How does an antibody grip a surface where acids, bases and greasy side chains lie side by side? Each polar group it buries gives up water and needs a partner in return, while each nonpolar patch asks for a matching shape. That was the problem posed by a site spanning strands, loops and a helix on a DUF1902 domain-containing protein from Pseudomonadota.

The target sequence was: MPTGKMIHVKAIWDDEANVWVAESDDIPGLITEASGWERLMEKLRVLIPELLEANGMLEEGTESEIPFHLLGERRETIHYRAA

The starting antibody Fv was: VH: EVQLLESGGGLVQPGGSLRLSCAASGFTLSDYGMSWVRQAPGKGLEWVSSISWIKSHPVYADSVKGRFTISRDNSKNTLYLQMNSLRAEDTAVYYCARIKLDQDVDSSYLDVWGQGTTVTVSS VL: QAVLTQPASLSASPGASASLTCTLRSGLSVVKDVIYWYQQKPGSPPQYLLRYYSDSNKQQGSGVPSRFSGSKDASANAGILLISGLQSEDEADYYCMIEDVDRLVFGGGTKLTVL

Predicted structure:
Amino acid sequence: MPTGKMIHVKAIWDDEANVWVAESDDIPGLITEASGWERLMEKLRVLIPELLEANGMLEEGTESEIPFHLLGERRETIHYRAA
Amino acid sequence: EVQLLESGGGLVQPGGSLRLSCAASGFTLSDYGMSWVRQAPGKGLEWVSSISWIKSHPVYADSVKGRFTISRDNSKNTLYLQMNSLRAEDTAVYYCARIKLDQDVDSSYLDVWGQGTTVTVSS
Amino acid sequence: QAVLTQPASLSASPGASASLTCTLRSGLSVVKDVIYWYQQKPGSPPQYLLRYYSDSNKQQGSGVPSRFSGSKDASANAGILLISGLQSEDEADYYCMIEDVDRLVFGGGTKLTVL
Repeated sequence: MPTGKMIHVKAIWDDEANVWVAESDDIPGLITEASGWERLMEKLRVLIPELLEANGMLEEGTESEIPFHLLGERRETIHYRAA
Repeated sequence: EVQLLESGGGLVQPGGSLRLSCAASGFTLSDYGMSWVRQAPGKGLEWVSSISWIKSHPVYADSVKGRFTISRDNSKNTLYLQMNSLRAEDTAVYYCARIKLDQDVDSSYLDVWGQGTTVTVSS
Repeated sequence: QAVLTQPASLSASPGASASLTCTLRSGLSVVKDVIYWYQQKPGSPPQYLLRYYSDSNKQQGSGVPSRFSGSKDASANAGILLISGLQSEDEADYYCMIEDVDRLVFGGGTKLTVL
């Protein structure tokens, strides 16, 4: 990847499975999950370069940083009873 | 009772193809990830492939990538492994196993195993 | 270098203890990994025994006797399966496993003989 190209990853909380599910339109084949945010980041740091290489999206012979945005979305309901 | 039953093993020549099936009972297959694990005669366990509960996303061991395809039919509660371009080193007992999400440690393991089906690749 | 290394065999007397090691290759740290253990008796599929992350975060498989326990030796970069009060039925092959991102990785297995 050229320096400065931004990759967007979206993580949506799955209430039934109790995990974050991460996907990206910028990286074909990226799908992973974790219950903790830090573990999700750890998986993404391995999977993103692996899939970019497999998809032929990395330039050979250059050092690279791979910047990415990870955006999380979680909807919650608070059950509340006024005293 | 949760059970897994593999079938479809047999004798096949090198370069041939075989499809393994794993019938699940006592649970809904689509709620879980699933794995194939093989064991060559007198050898240890080798992970072959997994399929995620999320959109049936597959992952493969390097030794089988491009030759094996994991899939499932949730309406039949059945997991499959299509094996093409078979080699002598693919000779093994093939187990299907259910992946259990271990949320307290954010990791996964194999909580239910089938009895296995034998694949022999020999000329 | 194999990802997980286990000794091929181990022998111990009935009533004694056996300590089975599972060493991670350099580049991996046992402190950060969850070590899963499986037992396989001859002619049978493997069965889940237990996993160990830390003393405060461990799990015994259903029906697995308390004489089976896990620990870690950080200086050796190894997970440990301890079997105390050995019985003849403990004679089996034992495998360690980790989940490496999206892959499962097994050790080569240890054949435990109870003499």

All the structures and binding effects here came from prediction, not measurement. Residues are numbered sequentially along each chain, not by an antibody scheme.

At the outset, heavy-chain CDR-H2 lay against the target's strands, CDR-H3 met the loop around target Ser35, and light-chain CDR-L3 faced the helix. Each variant was made from the best design so far.

The first variant combined heavy-chain Asp106 to Asn with light-chain Arg103 to Ser, and in silico it lowered affinity. Asp106, in CDR-H3, had hydrogen-bonded to target Ser35 and Gly36, while Arg103, in CDR-L3, had formed a salt bridge with target Glu50. Both charges were now gone, but the variant could not be placed reliably, and neither mutation could be blamed alone. The starting design stayed.

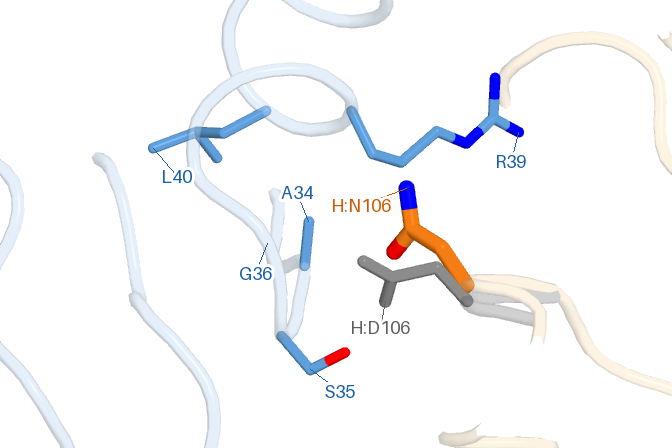
Heavy-chain Asp106 to Asn, overlaid on the earlier pose near target Ser35, Gly36 and Arg39, with the old side chain gray, the new one orange and target residues blue. Here and below, any dashes link polar atoms that lie close in one sampled model; the text goes by what most predictions agree on, which may be fewer bonds.

With heavy-chain Ile54 to Val and Leu101 to His, predicted affinity was higher than at the start. In CDR-H2, Ile54 had touched target Val21, Ile31 and Glu33, whereas the smaller valine kept only Val21. In CDR-H3, Leu101 had grazed target Val19, and histidine grazed Ser35 as well. Heavy-chain Lys55 gained contact with target Val21, but several contacts disappeared elsewhere, so the improvement had no clear explanation. Both mutations were carried forward.

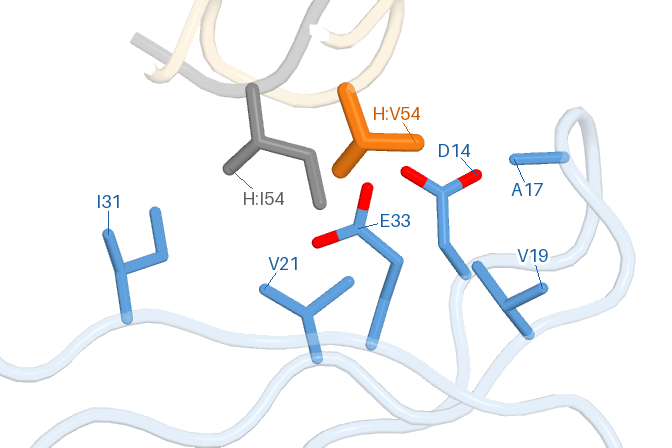
Heavy-chain Ile54 to Val, with target Val21, Ile31 and Glu33.

Light-chain Asp102 to Met greatly weakened computed affinity and was dropped. In that model the CDR-L3 aspartate only brushed target Leu47, and the methionine variant had no dependable pose. So faint a contact did not explain so large a loss.

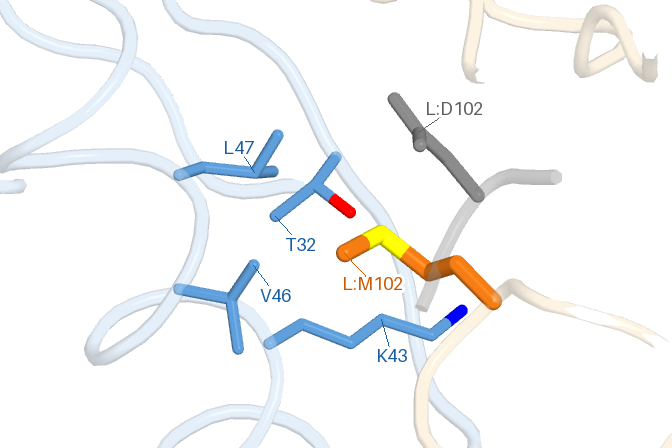
Light-chain Asp102 to Met, with target Thr32, Lys43 and Leu47.

Given heavy-chain Asp106 to Met, the next variant was expected to fall far short of the best design so far. Aspartate had nestled against target Ala34, Ser35 and Arg39, hydrogen-bonding to the Ser35 side chain and the backbone of Ser35 and Gly36. No trustworthy pose emerged for methionine, whose long, nonpolar side chain was presumably a poor substitute in that network.

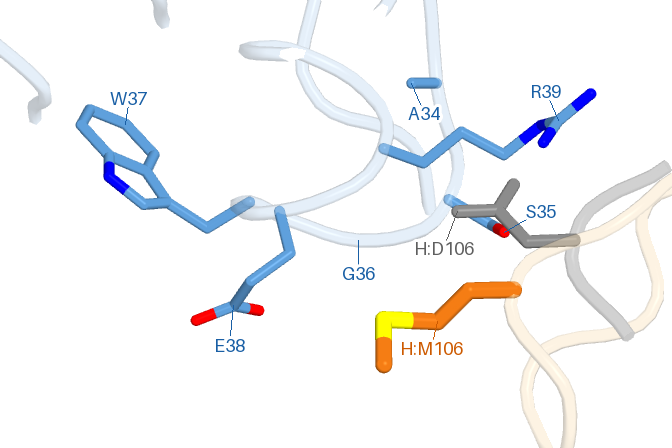
Heavy-chain Asp106 to Met, with target Ala34, Ser35, Gly36 and Arg39.

Heavy-chain Lys55 to Glu, together with His101 to Thr, sharply weakened modelled binding. Lys55, in CDR-H2, had rested on target Val21 and paired with Glu23, while His101 had only skimmed target Val19 and Ser35. The new arrangement was uncertain. Setting an acid opposite Glu23 was a plausible cost, though the threonine may have contributed, and neither was kept.

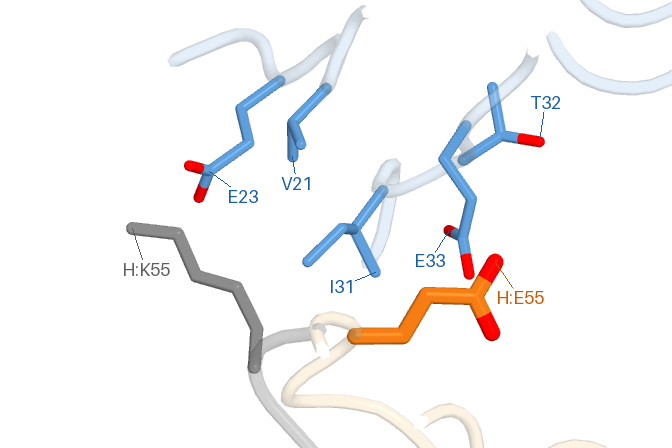
Heavy-chain Lys55 to Glu, overlaid on the earlier pose near target Val21, Glu23 and Ile31.

With heavy-chain Ser107 to Arg, predicted binding improved greatly. This CDR-H3 serine had made no steady contact, but arginine lay against target Arg39, and the backbone of light-chain Val101 gained a hydrogen bond to that same residue. You might expect two positive charges to repel. Yet the flat guanidinium groups of arginines can stack, especially with acids nearby, and such packing may have outweighed the repulsion. This became the best design so far.

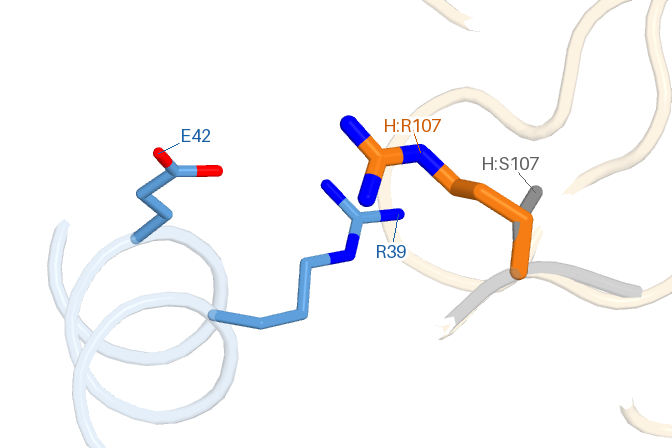
Heavy-chain Ser107 to Arg, with target Arg39 and Glu42.

In silico, heavy-chain Lys55 to His with light-chain Glu99 to Lys lowered affinity severely. The old residues had each made a salt bridge, Lys55 to target Glu23 and Glu99, in CDR-L3, to target Arg39. The variant could not be positioned with confidence. Histidine is short and mostly neutral, and lysine reversed the charge facing Arg39, so either could have done the damage. Both were discarded.

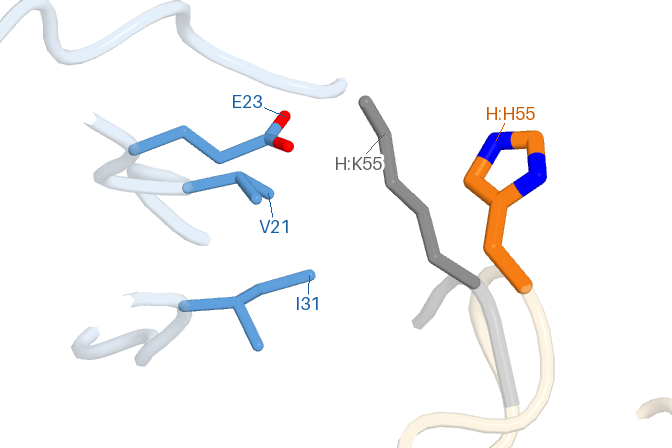
Heavy-chain Lys55 to His, overlaid on the earlier pose near target Val21, Glu23 and Ile31.

For heavy-chain Asp106 to Glu, computed affinity was lower than for the best design so far. Glutamate still reached the backbone of target Gly36 and touched Arg39, but it lost Ala34 and every contact with Ser35. Heavy-chain Gln103 also lost its hydrogen bond to that serine. Since the charge was unchanged, one extra methylene apparently spoiled the fit to the loop.

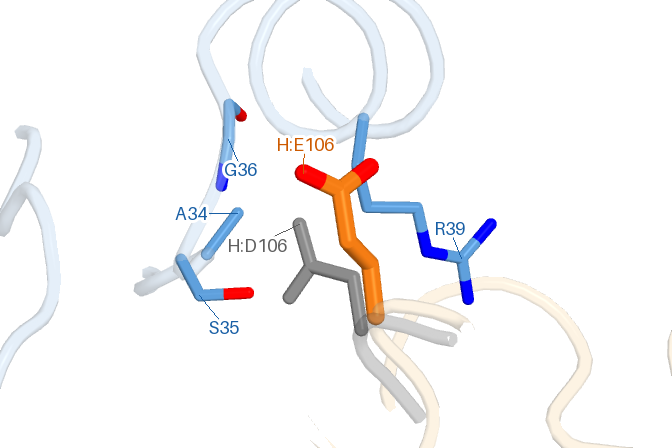
Heavy-chain Asp106 to Glu, with target Ala34, Ser35, Gly36 and Arg39.

Light-chain Asp102 to Arg weakened predicted affinity. In the model of the best design so far, this aspartate now hydrogen-bonded to target Thr32 and formed a salt bridge with Lys43. Arginine traded both for contact with target Leu47. Light-chain Glu99 picked up the bridge to Lys43, but light-chain Val101 lost its bond to target Arg39. Taken with the methionine result, this suggested that a small acid suited the position, and aspartate stayed.

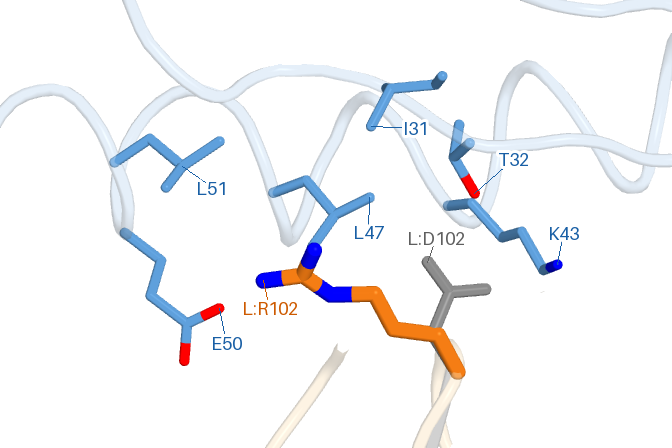
Light-chain Asp102 to Arg, with target Thr32, Lys43, Leu47 and Glu50.

Given heavy-chain Trp53 to Arg, the variant was expected to surpass the best design so far in binding. The CDR-H2 tryptophan had leaned on target Ala17 and Val19. Arginine kept Ala17 and added a hydrogen bond to the backbone of Glu16, while heavy-chain His101 gained one to target Ser35. A flexible hydrogen-bond donor seemed to suit this loop better than a broad ring, and Arg53 was carried forward.

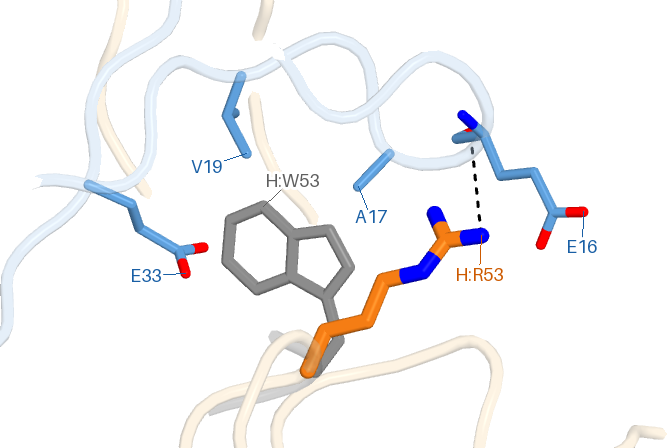
Heavy-chain Trp53 to Arg, with target Glu16, Ala17 and Val19.

Heavy-chain Arg107 to Glu greatly weakened modelled binding. Glutamate made the textbook salt bridge with target Arg39, replacing the packing between two arginines. However, three heavy-chain hydrogen bonds vanished: His57 to the backbone of target Ile31, His101 to target Ser35, and Gln103 to the backbone of target Asn18. One attractive charge pair may have come at the price of the wider fit, and arginine stayed.

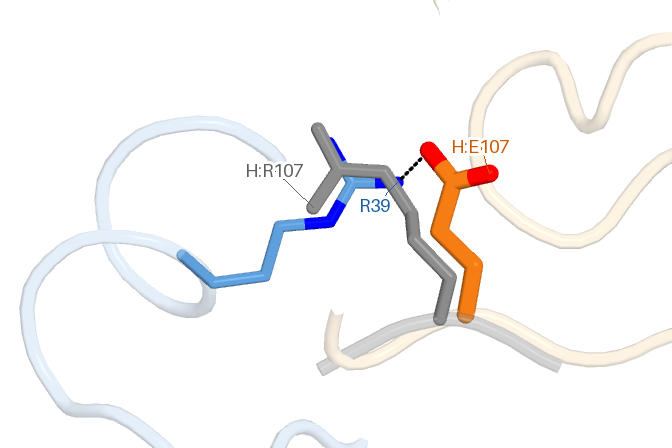
Heavy-chain Arg107 to Glu, with target Arg39.

With light-chain Val101 to Trp, predicted binding deteriorated sharply. This CDR-L3 valine had sat against Lys43, Val46 and Leu47 on the target helix. Tryptophan left Leu47 and spread toward Arg39 and Glu42, and the backbone of light-chain Glu99 lost its bond to target Arg39. New salt bridges formed elsewhere, to target Glu16 and Lys43, without rescuing the variant. The ring was probably too bulky for the valine's niche.

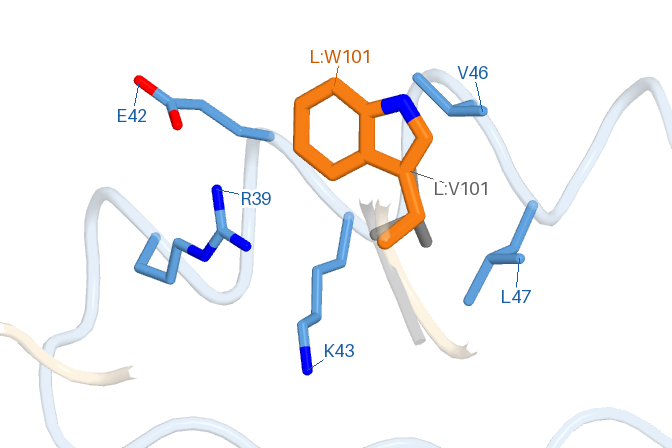
Light-chain Val101 to Trp, with target Arg39, Glu42, Lys43, Val46 and Leu47.

In silico, heavy-chain Asp106 to Gln lowered affinity by a wide margin. Like glutamate, glutamine held on to target Gly36 and Arg39 but let go of Ala34 and Ser35. Heavy-chain His57 and Gln103 also lost their bonds to the target backbone. Glutamine shares glutamate's extra length and lacks its charge, so it may have suffered on both counts.

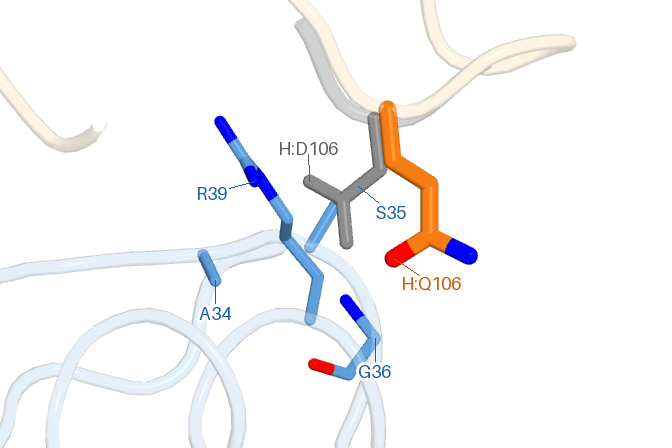
Heavy-chain Asp106 to Gln, with target Ala34, Ser35, Gly36 and Arg39.

For heavy-chain Asp106 to Ser plus Arg107 to Lys, expected affinity was far below that of the best design so far. The original pair had engaged the target's Ser35 loop and Arg39, and their replacements yielded no reliable pose. Serine lacks the carboxylate, and lysine keeps a positive charge without arginine's flat face, but their effects could not be separated.

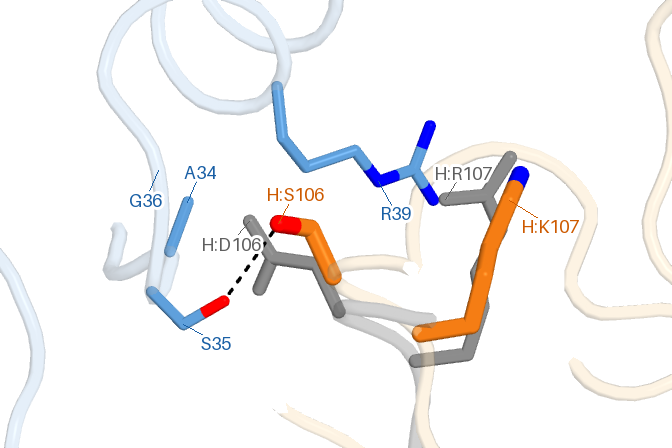
Heavy-chain Asp106 to Ser and Arg107 to Lys, with target Ser35, Gly36 and Arg39.

Light-chain Val101 to Gln weakened computed affinity. Of valine's partners on the target helix, glutamine retained Val46 and lost Lys43 and Leu47. Light-chain Glu99 gained a bridge to Lys43, but hydrogen bonds to target Ser35 and Arg39 were lost elsewhere. Alongside the tryptophan result, this pointed to a preference for something both compact and nonpolar.

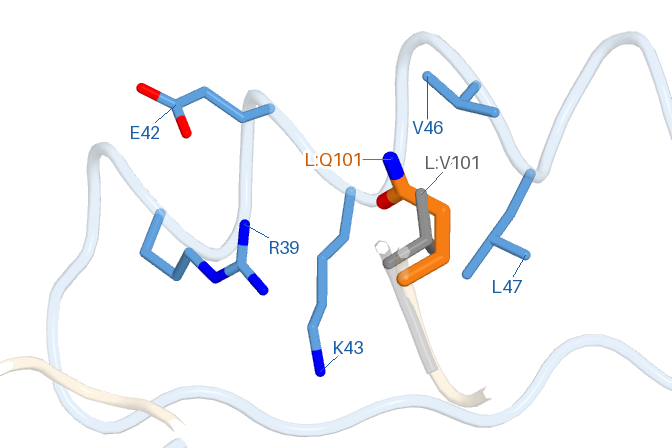
Light-chain Val101 to Gln, with target Lys43, Val46 and Leu47.

Given heavy-chain Arg53 to His and Arg107 to Glu, the variant was expected to bind far less well than the best design so far. Histidine touched target Ala17 but missed the Glu16 backbone. Glutamate both touched and paired with target Arg39, yet hydrogen bonds to target Ser35 and Asn18 again disappeared, as did one from light-chain Glu99 to Arg39. Glu107 had been very costly alone, so histidine's share remained unclear.

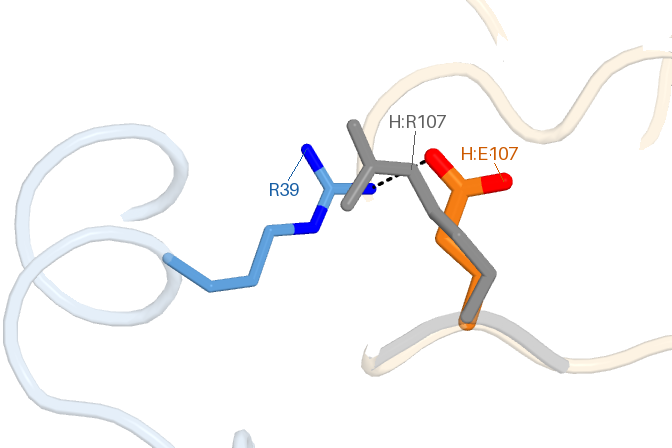
Heavy-chain Arg107 to Glu, with target Arg39.

The best design overall therefore carried four heavy-chain mutations: Trp53 to Arg, Ile54 to Val, Leu101 to His and Ser107 to Arg. It was predicted to bind far better than the start, with a confidently modelled interface.

Its sequence was: VH: EVQLLESGGGLVQPGGSLRLSCAASGFTLSDYGMSWVRQAPGKGLEWVSSISRVKSHPVYADSVKGRFTISRDNSKNTLYLQMNSLRAEDTAVYYCARIKHDQDVDRSYLDVWGQGTTVTVSS VL: QAVLTQPASLSASPGASASLTCTLRSGLSVVKDVIYWYQQKPGSPPQYLLRYYSDSNKQQGSGVPSRFSGSKDASANAGILLISGLQSEDEADYYCMIEDVDRLVFGGGTKLTVL

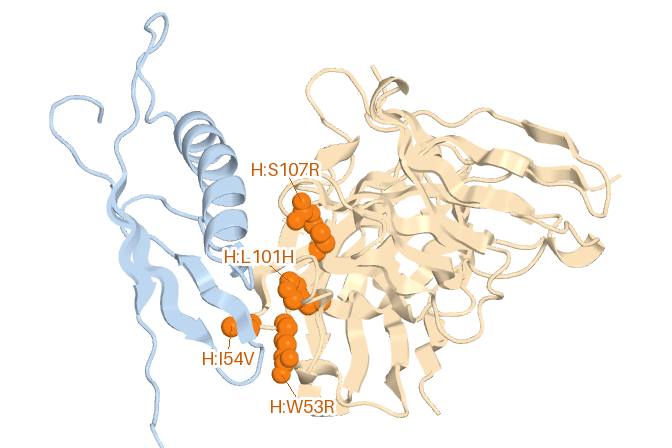
The whole final complex, with the target pale blue, the binder pale orange and side chains that differ from the start as orange spheres.

So what did this target want? In heavy-chain CDR-H3, the predictions favored a short acid, Asp106, against the target's Ser35 and Gly36, and Arg107 lying against target Arg39. In CDR-H2 they favored a long donor, Arg53, reaching the target's Glu16 backbone. Heavy-chain Lys55 opposite target Glu23 also looked useful, as did Val54 and His101, although these were tested only in paired mutations. Along the target helix, they favored compact, nonpolar light-chain Val101 flanked by acids: Asp102 for target Thr32 and Lys43 and, less certainly, Glu99 for target Arg39.

The predictions argued against lengthening or neutralizing heavy-chain Asp106, putting a bulky or polar residue at light-chain 101, and giving up the light-chain acids. They also disfavored glutamate at heavy-chain 107, where the obvious salt bridge came with lost hydrogen bonds across the interface.